The binder covers a surface of loops and neighbouring strands on a YtkA-like domain-containing protein from unclassified Betaproteobacteria. A methionine-rich patch lies there among acidic side chains.

Target sequence, possibly one domain of the protein: MVRILPLLLLVVSSPLPAQATQAELRCRLTATDYVYDCSIKLARGGKPLQGLGVTVGADMPSMPMAHALKPVQAKPGKSPGDYEAKLDLEMLGEWAVKLTLRGPVTDQLVLLYDFDERGARPVTRSGKPPRR

Starting design, an 89-residue minibinder: SEEMEKLLSLASEEDKERIRELLEKFAGIPKIEEDDFEEAVYEIWEDFAERNGLTELSEEEQEKLFSIFASAIYENLVKLRFALRAKKQ

Backbone model:
């Protein structure tokens, strides 16, 4: 009489992965004092994230211990999932833009962008090469 | 921060003079490029690092210390520019 039931499979059900927040930053230089008008598009799974509180900070990865930018609150843009902020950067170059999301979604994002007179472009990999 | 203060405490009077000259130069530039600022800081760093025996450290440690050094100088630049804006109104 064989009575063994192997138990077990513990089906370890992974929780469904939370969809990552997708963020796109577009900025235009407004003046010679490093002020950029920025729009921020936030979505998850292709759906705009409306009704968020969005705090925007920034630092330079090359000088990460400097206190370069006071965080600002973005205001809602004209379309769902769009937000607007004015960034007063102290220097042109590579910045880590930090988004803190509160409300229906809580999240924190870091976006690496290169800022120049033509606007802001995402840095695709690893940032600036080391000096020399 | 304490790390910045400790590192800058090793600066000679000549280093401090060169740092002040760098700050005065860049405080007057309306469009400071990161590469230009870092290059100017690096020229001071080379002598500072050699004088303080930091060139004996690994490249990774030297890059970290340079980043702290540059951050400390940049923070002083921001303070100087803020003070200059306040004097103009």
């Amino acid at each position: 009489m064989v009575r063994i039931l192997p138990l077990l499979l513990l089906v370890v059900s992974s929780p469904l992965p939370a969809q990552a927040t997708q963020a796109e930053l577009r900025c235009r230089l407004t003046a010679t004092d490093y002020v950029y008008d920025c729009s921020i598009k936030l979505a998850r799974g292709g759906k705009p994230l409306q009704g968020l509180g969005v705090t925007v900070g920034a630092d330079m990865p090359s000088m990460p211990m400097a206190h370069a930018l006071k965080p600002v609150q973005a205001k809602p843009g004209k379309s769902p999932g769009d937000y607007e902020a004015k960034l007063d950067l102290e220097m042109l170059g590579e910045w880590a833009v930090k988004l803190t999301l509160r409300g229906p979604v809580t999240d924190q994002l870091v976006l690496l962008y290169d800022f120049d007179e033509r606007g802001a472009r995402p840095v695709t990999r690893s940032g600036k090469p080391p000096r020399r | 921060s304490e790390e910045m203060e400790k590192l800058l405490s090793l600066a000679s009077e000549e280093d401090k003079e060169r740092i002040r000259e760098l700050l005065e130069k860049f405080a007057g530039i309306p469009k400071i490029e990161e590469d230009d600022f870092e290059e100017a800081v690096y020229e001071i760093w080379e002598d500072f690092a050699e004088r303080n025996g930091l060139t004996e450290l690994s490249e990774e440690e030297q890059e970290k210390l340079f980043s702290i050094f540059a951050s400390a100088i940049y923070e002083n630049l921001v303070k100087l520019r803020f003070a200059l804006r306040a004097k103009k109104q």

All structures are computed, and every binding outcome comes from a prediction of the interface rather than a measurement. Initially, a binder loop runs along the target's Tyr34 and Leu92, while helices 3 and 4 cover its Met63 and Met91. Each variant makes one change to the current lead, beginning with the starting design.

The first variant has glutamine in place of Glu33, a loop residue resting against the target's Leu92. For this change, predicted binding is lower. No reliable pose emerges, so the contacts cannot explain the loss.

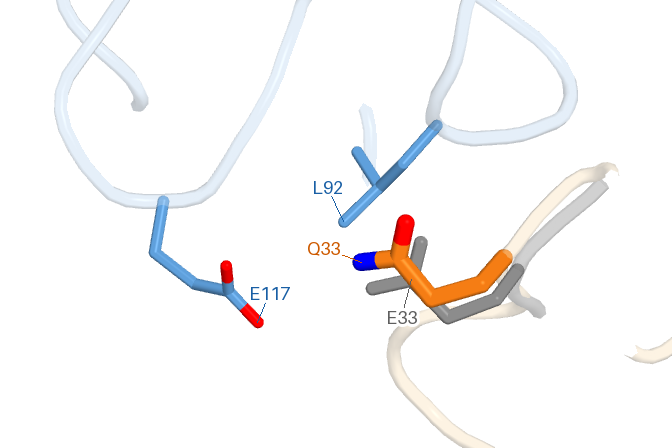
Glutamine in place of Glu33 near target Leu92 and Glu117, with the old side chain gray, the new one orange and target residues blue. The close-ups each come from a single predicted structure, whose polar contacts are dashed; a bond that most other predictions lack is treated as absent in the text.

Methionine in place of Phe37 removes a helix 3 ring that lies against the target's Met63 and Met91. The change appears to impair predicted binding greatly. The complex is not modelled with confidence; a flexible chain may fill this space less well than a rigid ring.

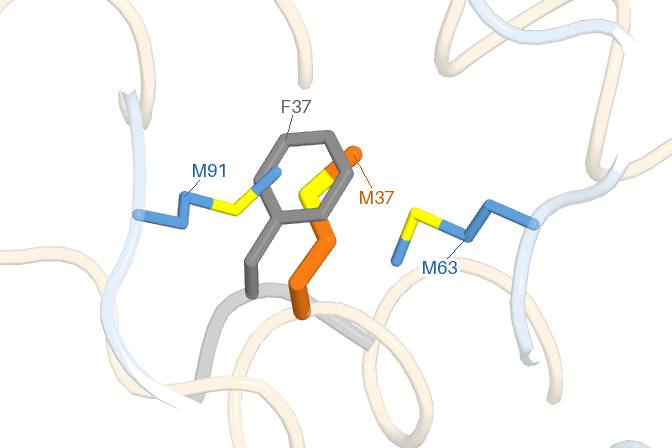
Methionine in place of Phe37, with target Met63 and Met91.

Leucine in place of Glu38, on helix 3, gives up a hydrogen bond to the target's Ser62. Binding rises, per the model, and this variant becomes the current lead. Leucine settles against target Met63, and binder Phe66 gains contact with target Pro130. A nonpolar side chain probably suits the methionine patch better than a charged one.

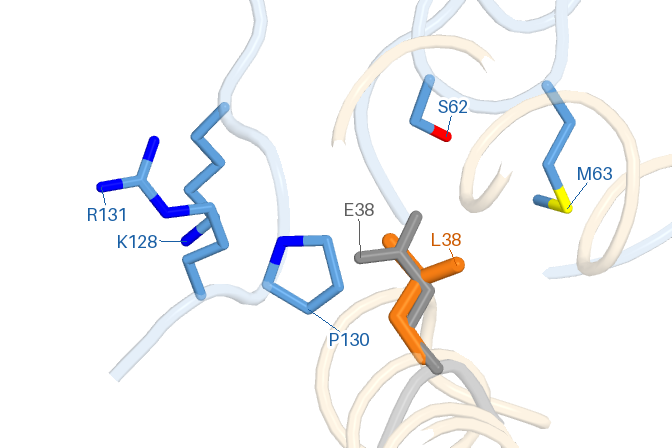
Leucine in place of Glu38, with target Ser62, Met63 and Pro130.

Asparagine in place of Leu38 alters that new contact with target Met63. Predicted binding is much lower. The pose is uncertain, but a short polar amide would plausibly cover the methionine poorly.

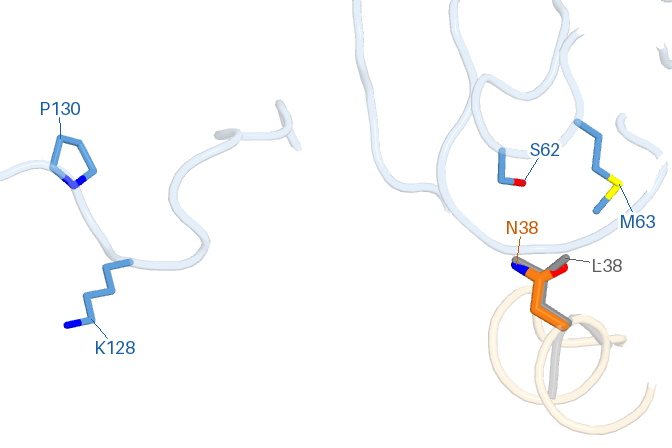
Asparagine in place of Leu38, with target Ser62 and Met63.

Lysine in place of Glu33 reverses the charge beside the target's Leu92. This appears to improve modelled binding, and the change is carried forward. Lysine only grazes Leu92, while binder Glu75 and Val78 gain contacts with target His67. Positive charge may suit the surroundings of the target's Glu117, although charge alone does not explain the earlier glutamine result.

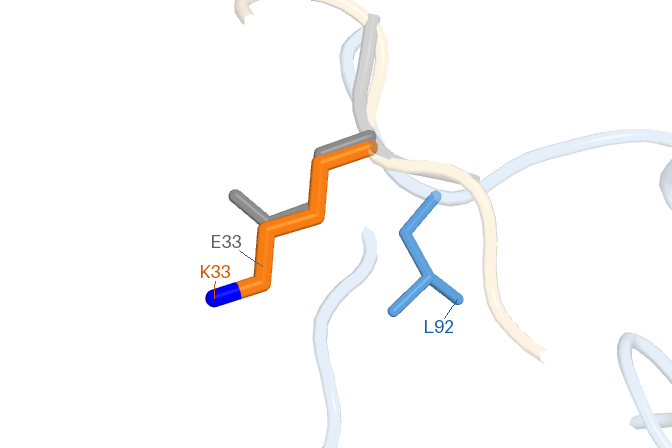
Lysine in place of Glu33, with target Leu92.

With asparagine in place of Lys33, which brushes target Leu92, binding drops in the model. Asparagine touches Leu92 just as lightly, but binder Ser67 loses contact with target Pro64, and binder Ser71 loses a hydrogen bond to the target's Met63 backbone. The missing positive charge may contribute.

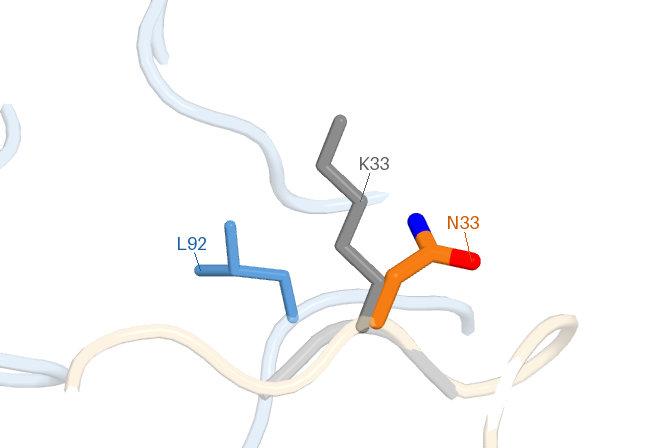
Asparagine in place of Lys33, with target Leu92.

Arginine in place of Lys33 offers a different basic group beside target Leu92. Predicted binding is steady, and lysine stays. Arginine forms a salt bridge with target Glu117 without clear benefit, suggesting that either basic residue serves here.

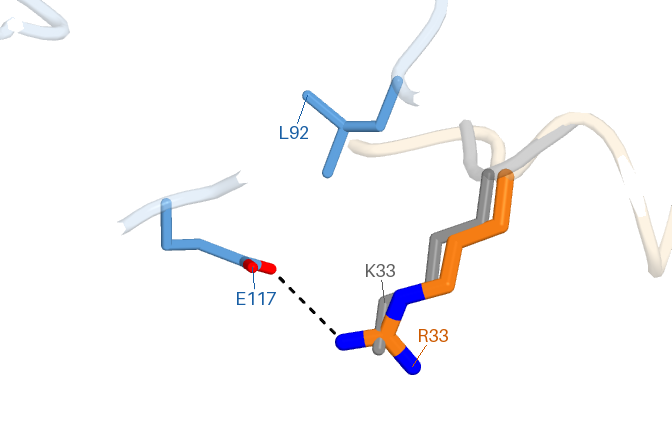
Arginine in place of Lys33, with target Leu92 and Glu117.

Phenylalanine in place of Tyr74 changes a helix 4 residue that contacts the target's Met60, Met63, Ala66, Glu90 and Met91 and hydrogen-bonds to Glu90. It appears to improve predicted binding, giving a new current lead. The ring keeps those neighbours and adds target Ala68 and Trp95. Binder Arg81 gains a salt bridge with target Glu90, though binder Glu75 loses its hydrogen bonds to target His67. Without the hydroxyl, the ring probably sits more comfortably in this largely nonpolar pocket.

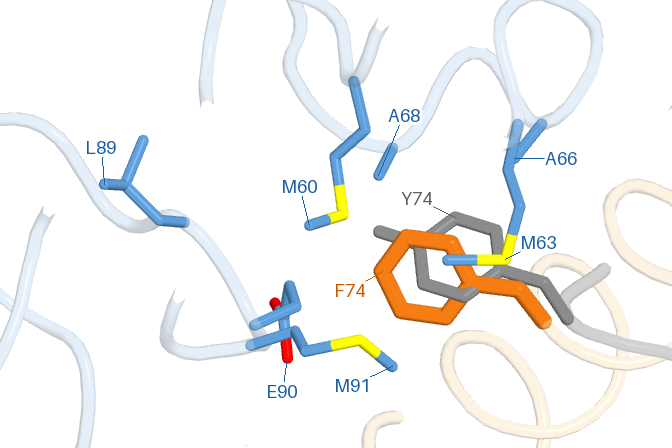
Phenylalanine in place of Tyr74, with target Met60, Met63, Ala66, Ala68, Glu90 and Met91.

Isoleucine in place of Val78 enlarges a helix 4 side chain that touches the target's Glu90. Binding holds steady, per the model, and valine remains. Isoleucine also reaches target Ala68, but binder Lys31 loses contact with target Leu29, so the effects may offset each other.

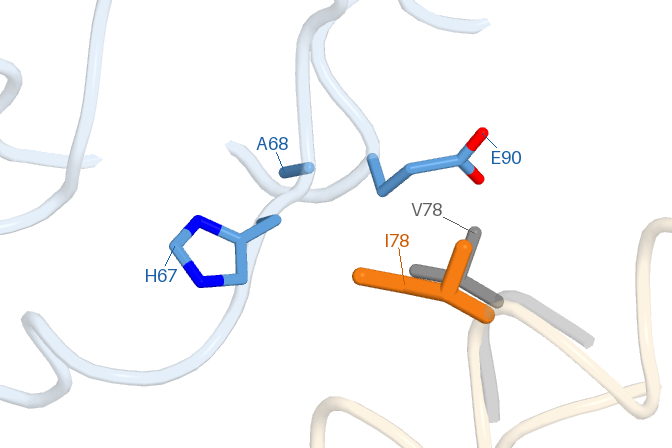
Isoleucine in place of Val78, with target Ala68 and Glu90.

Valine in place of Arg81 removes a helix 4 side chain that leans on the target's Tyr34 and forms a salt bridge with its Glu90. For this variant, predicted binding is far lower. Valine makes no lasting target contact, binder Arg85 shifts from target Glu90 to Asp88, and binder Phe74 loses target Ala68 and Trp95. Arginine's reach and charge probably anchor this end of the helix.

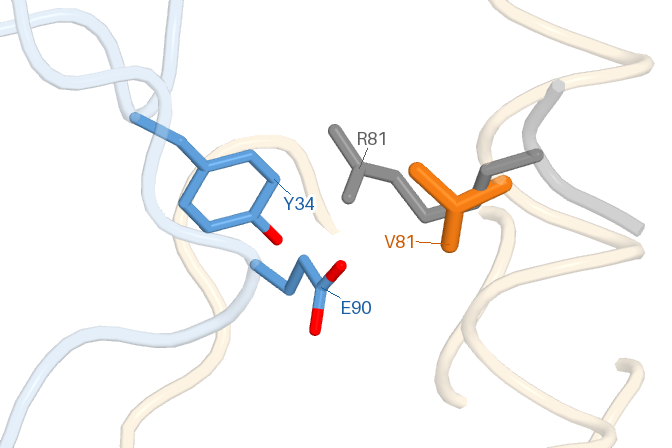
Valine in place of Arg81, with target Tyr34 and Glu90.

Tyrosine in place of Ser67, on helix 4, replaces a hydrogen bond partner of the target's Ser62 backbone. It appears to impair modelled binding severely. The ring meets target Ser62 and Pro130, but the hydrogen bond is gone, and binder Ile68 and Ser71 lose their hold on target Met65. Its bulk may push the helix away from that loop.

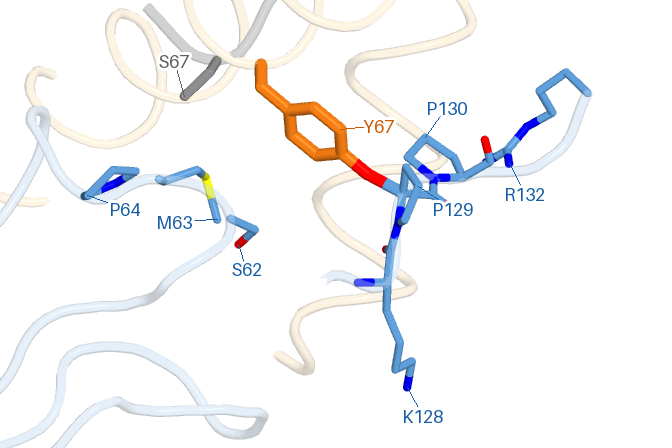
Tyrosine in place of Ser67, with target Ser62, Pro64 and Pro130.

Proline in place of Glu34 alters a well-connected helix 3 residue. The glutamate touches target Met60, hydrogen-bonds to target Ser62 and the Glu94 backbone, and pairs its own backbone with target Leu92. Binding drops sharply, per the model. No dependable pose results; proline lacks both the carboxylate and a backbone amide hydrogen, so it probably cannot sustain this network.

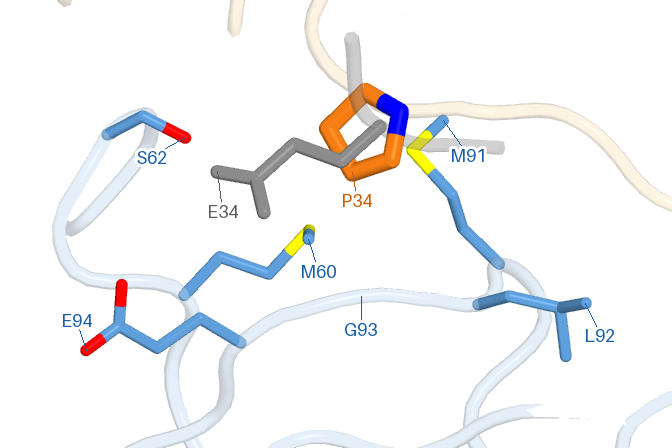
Proline in place of Glu34, with target Met60, Ser62, Leu92 and Glu94.

Glutamate in place of Asp35 lengthens a helix 3 residue that has no persistent target contact in the current lead. Predicted binding is about level, and the change is not kept. Glutamate finds no stable partner either, and binder Lys31 loses its contacts with target Leu29 and Asp33 at no evident cost.

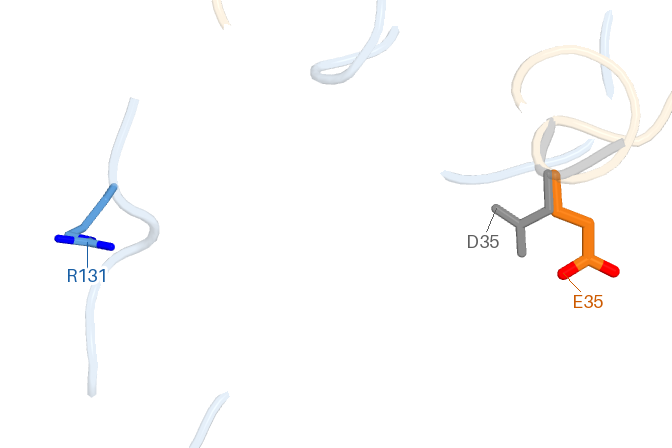
Glutamate in place of Asp35, with target Arg131.

Histidine in place of Phe74 changes the ring in the pocket lined by the target's Met60, Met63, Met91 and Trp95. This appears to impair predicted binding heavily. Histidine retains only target Met63, Ala66 and Met91. Smaller and more polar, it probably leaves the pocket underfilled.

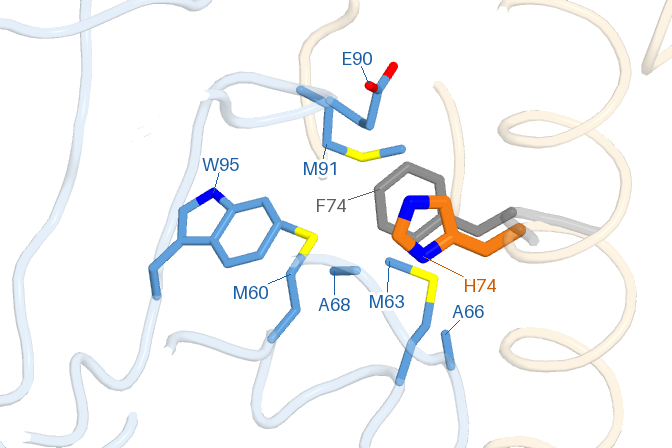
Histidine in place of Phe74, with target Met60, Met63, Ala66, Met91 and Trp95.

With isoleucine in place of Ala70, a helix 4 residue against the target's Met63, computed binding drops. Isoleucine still touches Met63, but binder Leu38 no longer does, and binder Met4 loses target Met65. The branched side chain probably crowds an already occupied space.

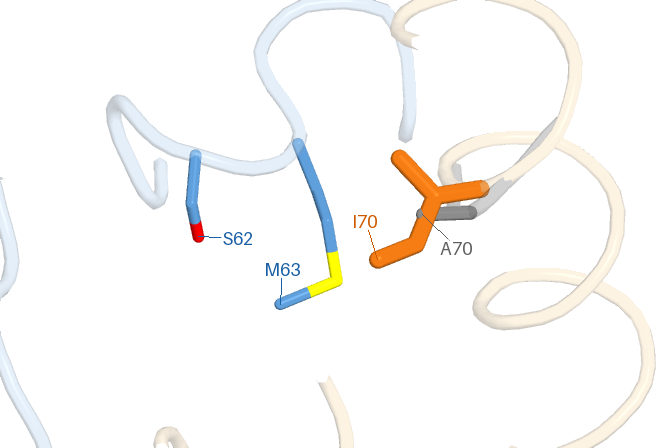
Isoleucine in place of Ala70, with target Ser62 and Met63.

Leucine in place of Glu75 removes a charge from helix 4 beside the target's Ala66. Predicted binding is steady, and the current lead stands. Leucine makes only glancing contact with Ala66. Binder Tyr42 and Glu59 gain polar contacts with the target's terminal Arg132, but these bring no net advantage, perhaps because that tail is mobile.

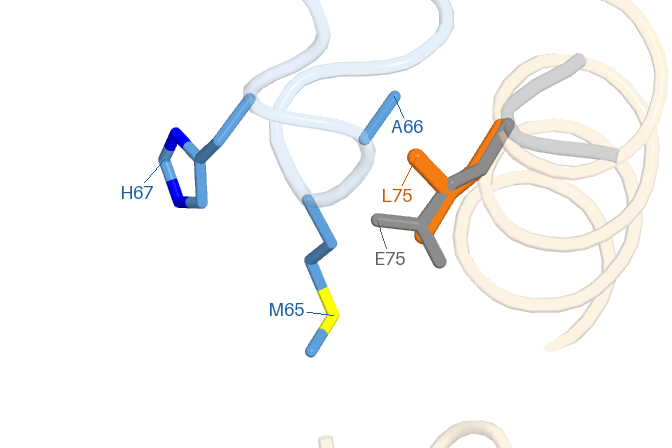
Leucine in place of Glu75, with target Met65, Ala66 and His67.

Tyrosine in place of Leu38 puts an aromatic ring where leucine meets target Met63. It appears to impair modelled binding markedly. Tyrosine touches target Ser62 and Pro130 as well as Met63, so lost contact at this position is not the explanation. The ring may be too large, or its hydroxyl too polar, for the site.

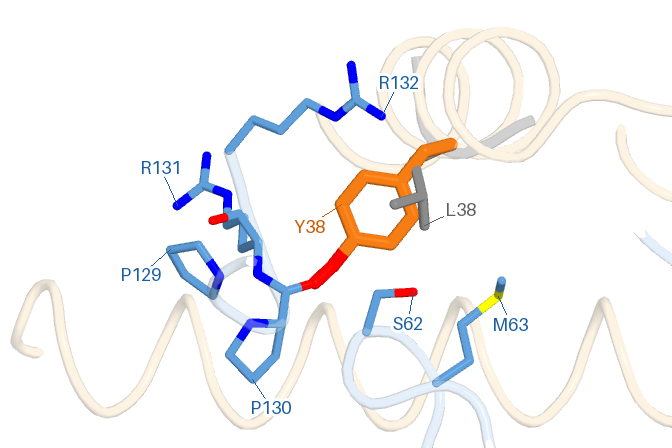
Tyrosine in place of Leu38, with target Ser62, Met63 and Pro130.

With isoleucine in place of Met4, which reaches the target's Met65 from helix 1, binding holds steady in the prediction. Isoleucine preserves that contact, suggesting that either nonpolar side chain suffices. Methionine is retained.

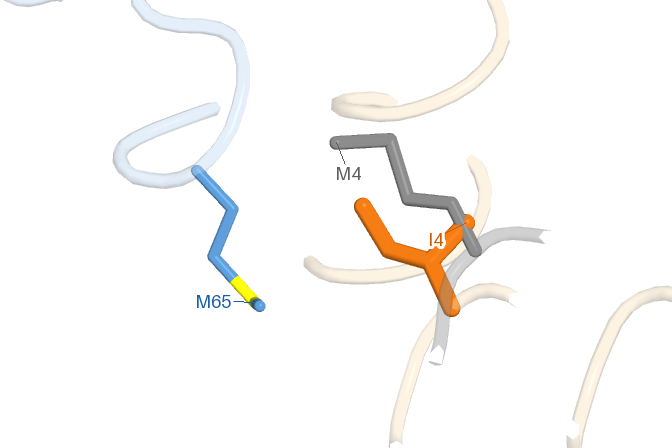
Isoleucine in place of Met4, with target Met65.

Arginine in place of Glu3 reverses a helix 1 charge that only skims the target's Met65. Predicted binding is essentially unchanged, and the change is not adopted. Arginine has no consistent target contact, as fits a position at the rim of the interface.

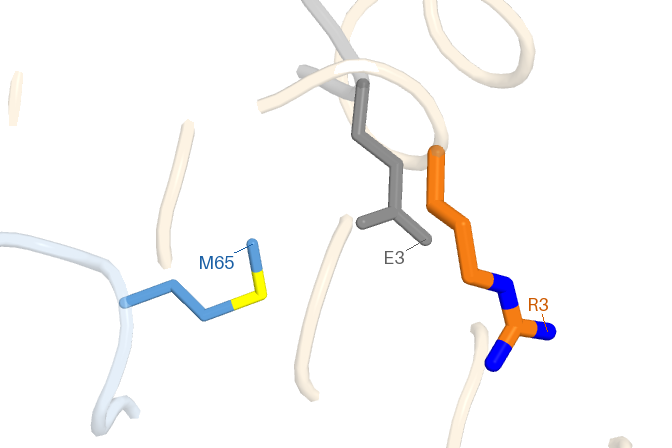
Arginine in place of Glu3, with target Met65.

The best design overall carries lysine in place of Glu33, leucine in place of Glu38 and phenylalanine in place of Tyr74. Its predicted binding is far better than that of the starting design, and its interface is modelled with confidence.

Final sequence: SEEMEKLLSLASEEDKERIRELLEKFAGIPKIKEDDFLEAVYEIWEDFAERNGLTELSEEEQEKLFSIFASAIFENLVKLRFALRAKKQ

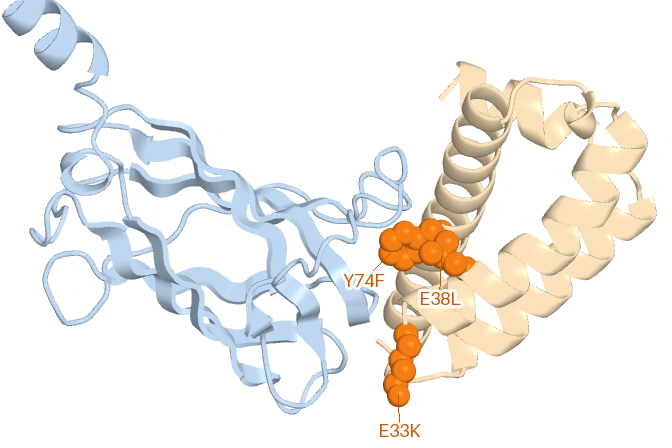
The whole final complex, with the target pale blue, the binder pale orange and the side chains that differ from the start as orange spheres.

The predictions favor a binder that covers the target's Met63 and Met91 with closely fitted nonpolar side chains: phenylalanine at binder positions 37 and 74, and leucine at 38. Small residues, serine at 67 and alanine at 70, appear to let helix 4 lie close to the methionine-rich loop. Around this core, the favored design keeps binder Glu34 for its hydrogen bonds, binder Arg81 for the target's Glu90, and lysine or arginine at binder position 33. It also retains the backbone hydrogen bonds from binder residues 29 to 32 to the target's Tyr34. Binder positions 3, 4, 35, 75 and 78 tolerate the changes tried without clear gain. The predictions disfavor extra bulk at 67 and 70, asparagine or tyrosine at 38, methionine at 37, histidine at 74, neutral amides at 33, proline at 34 and a short, uncharged side chain at 81.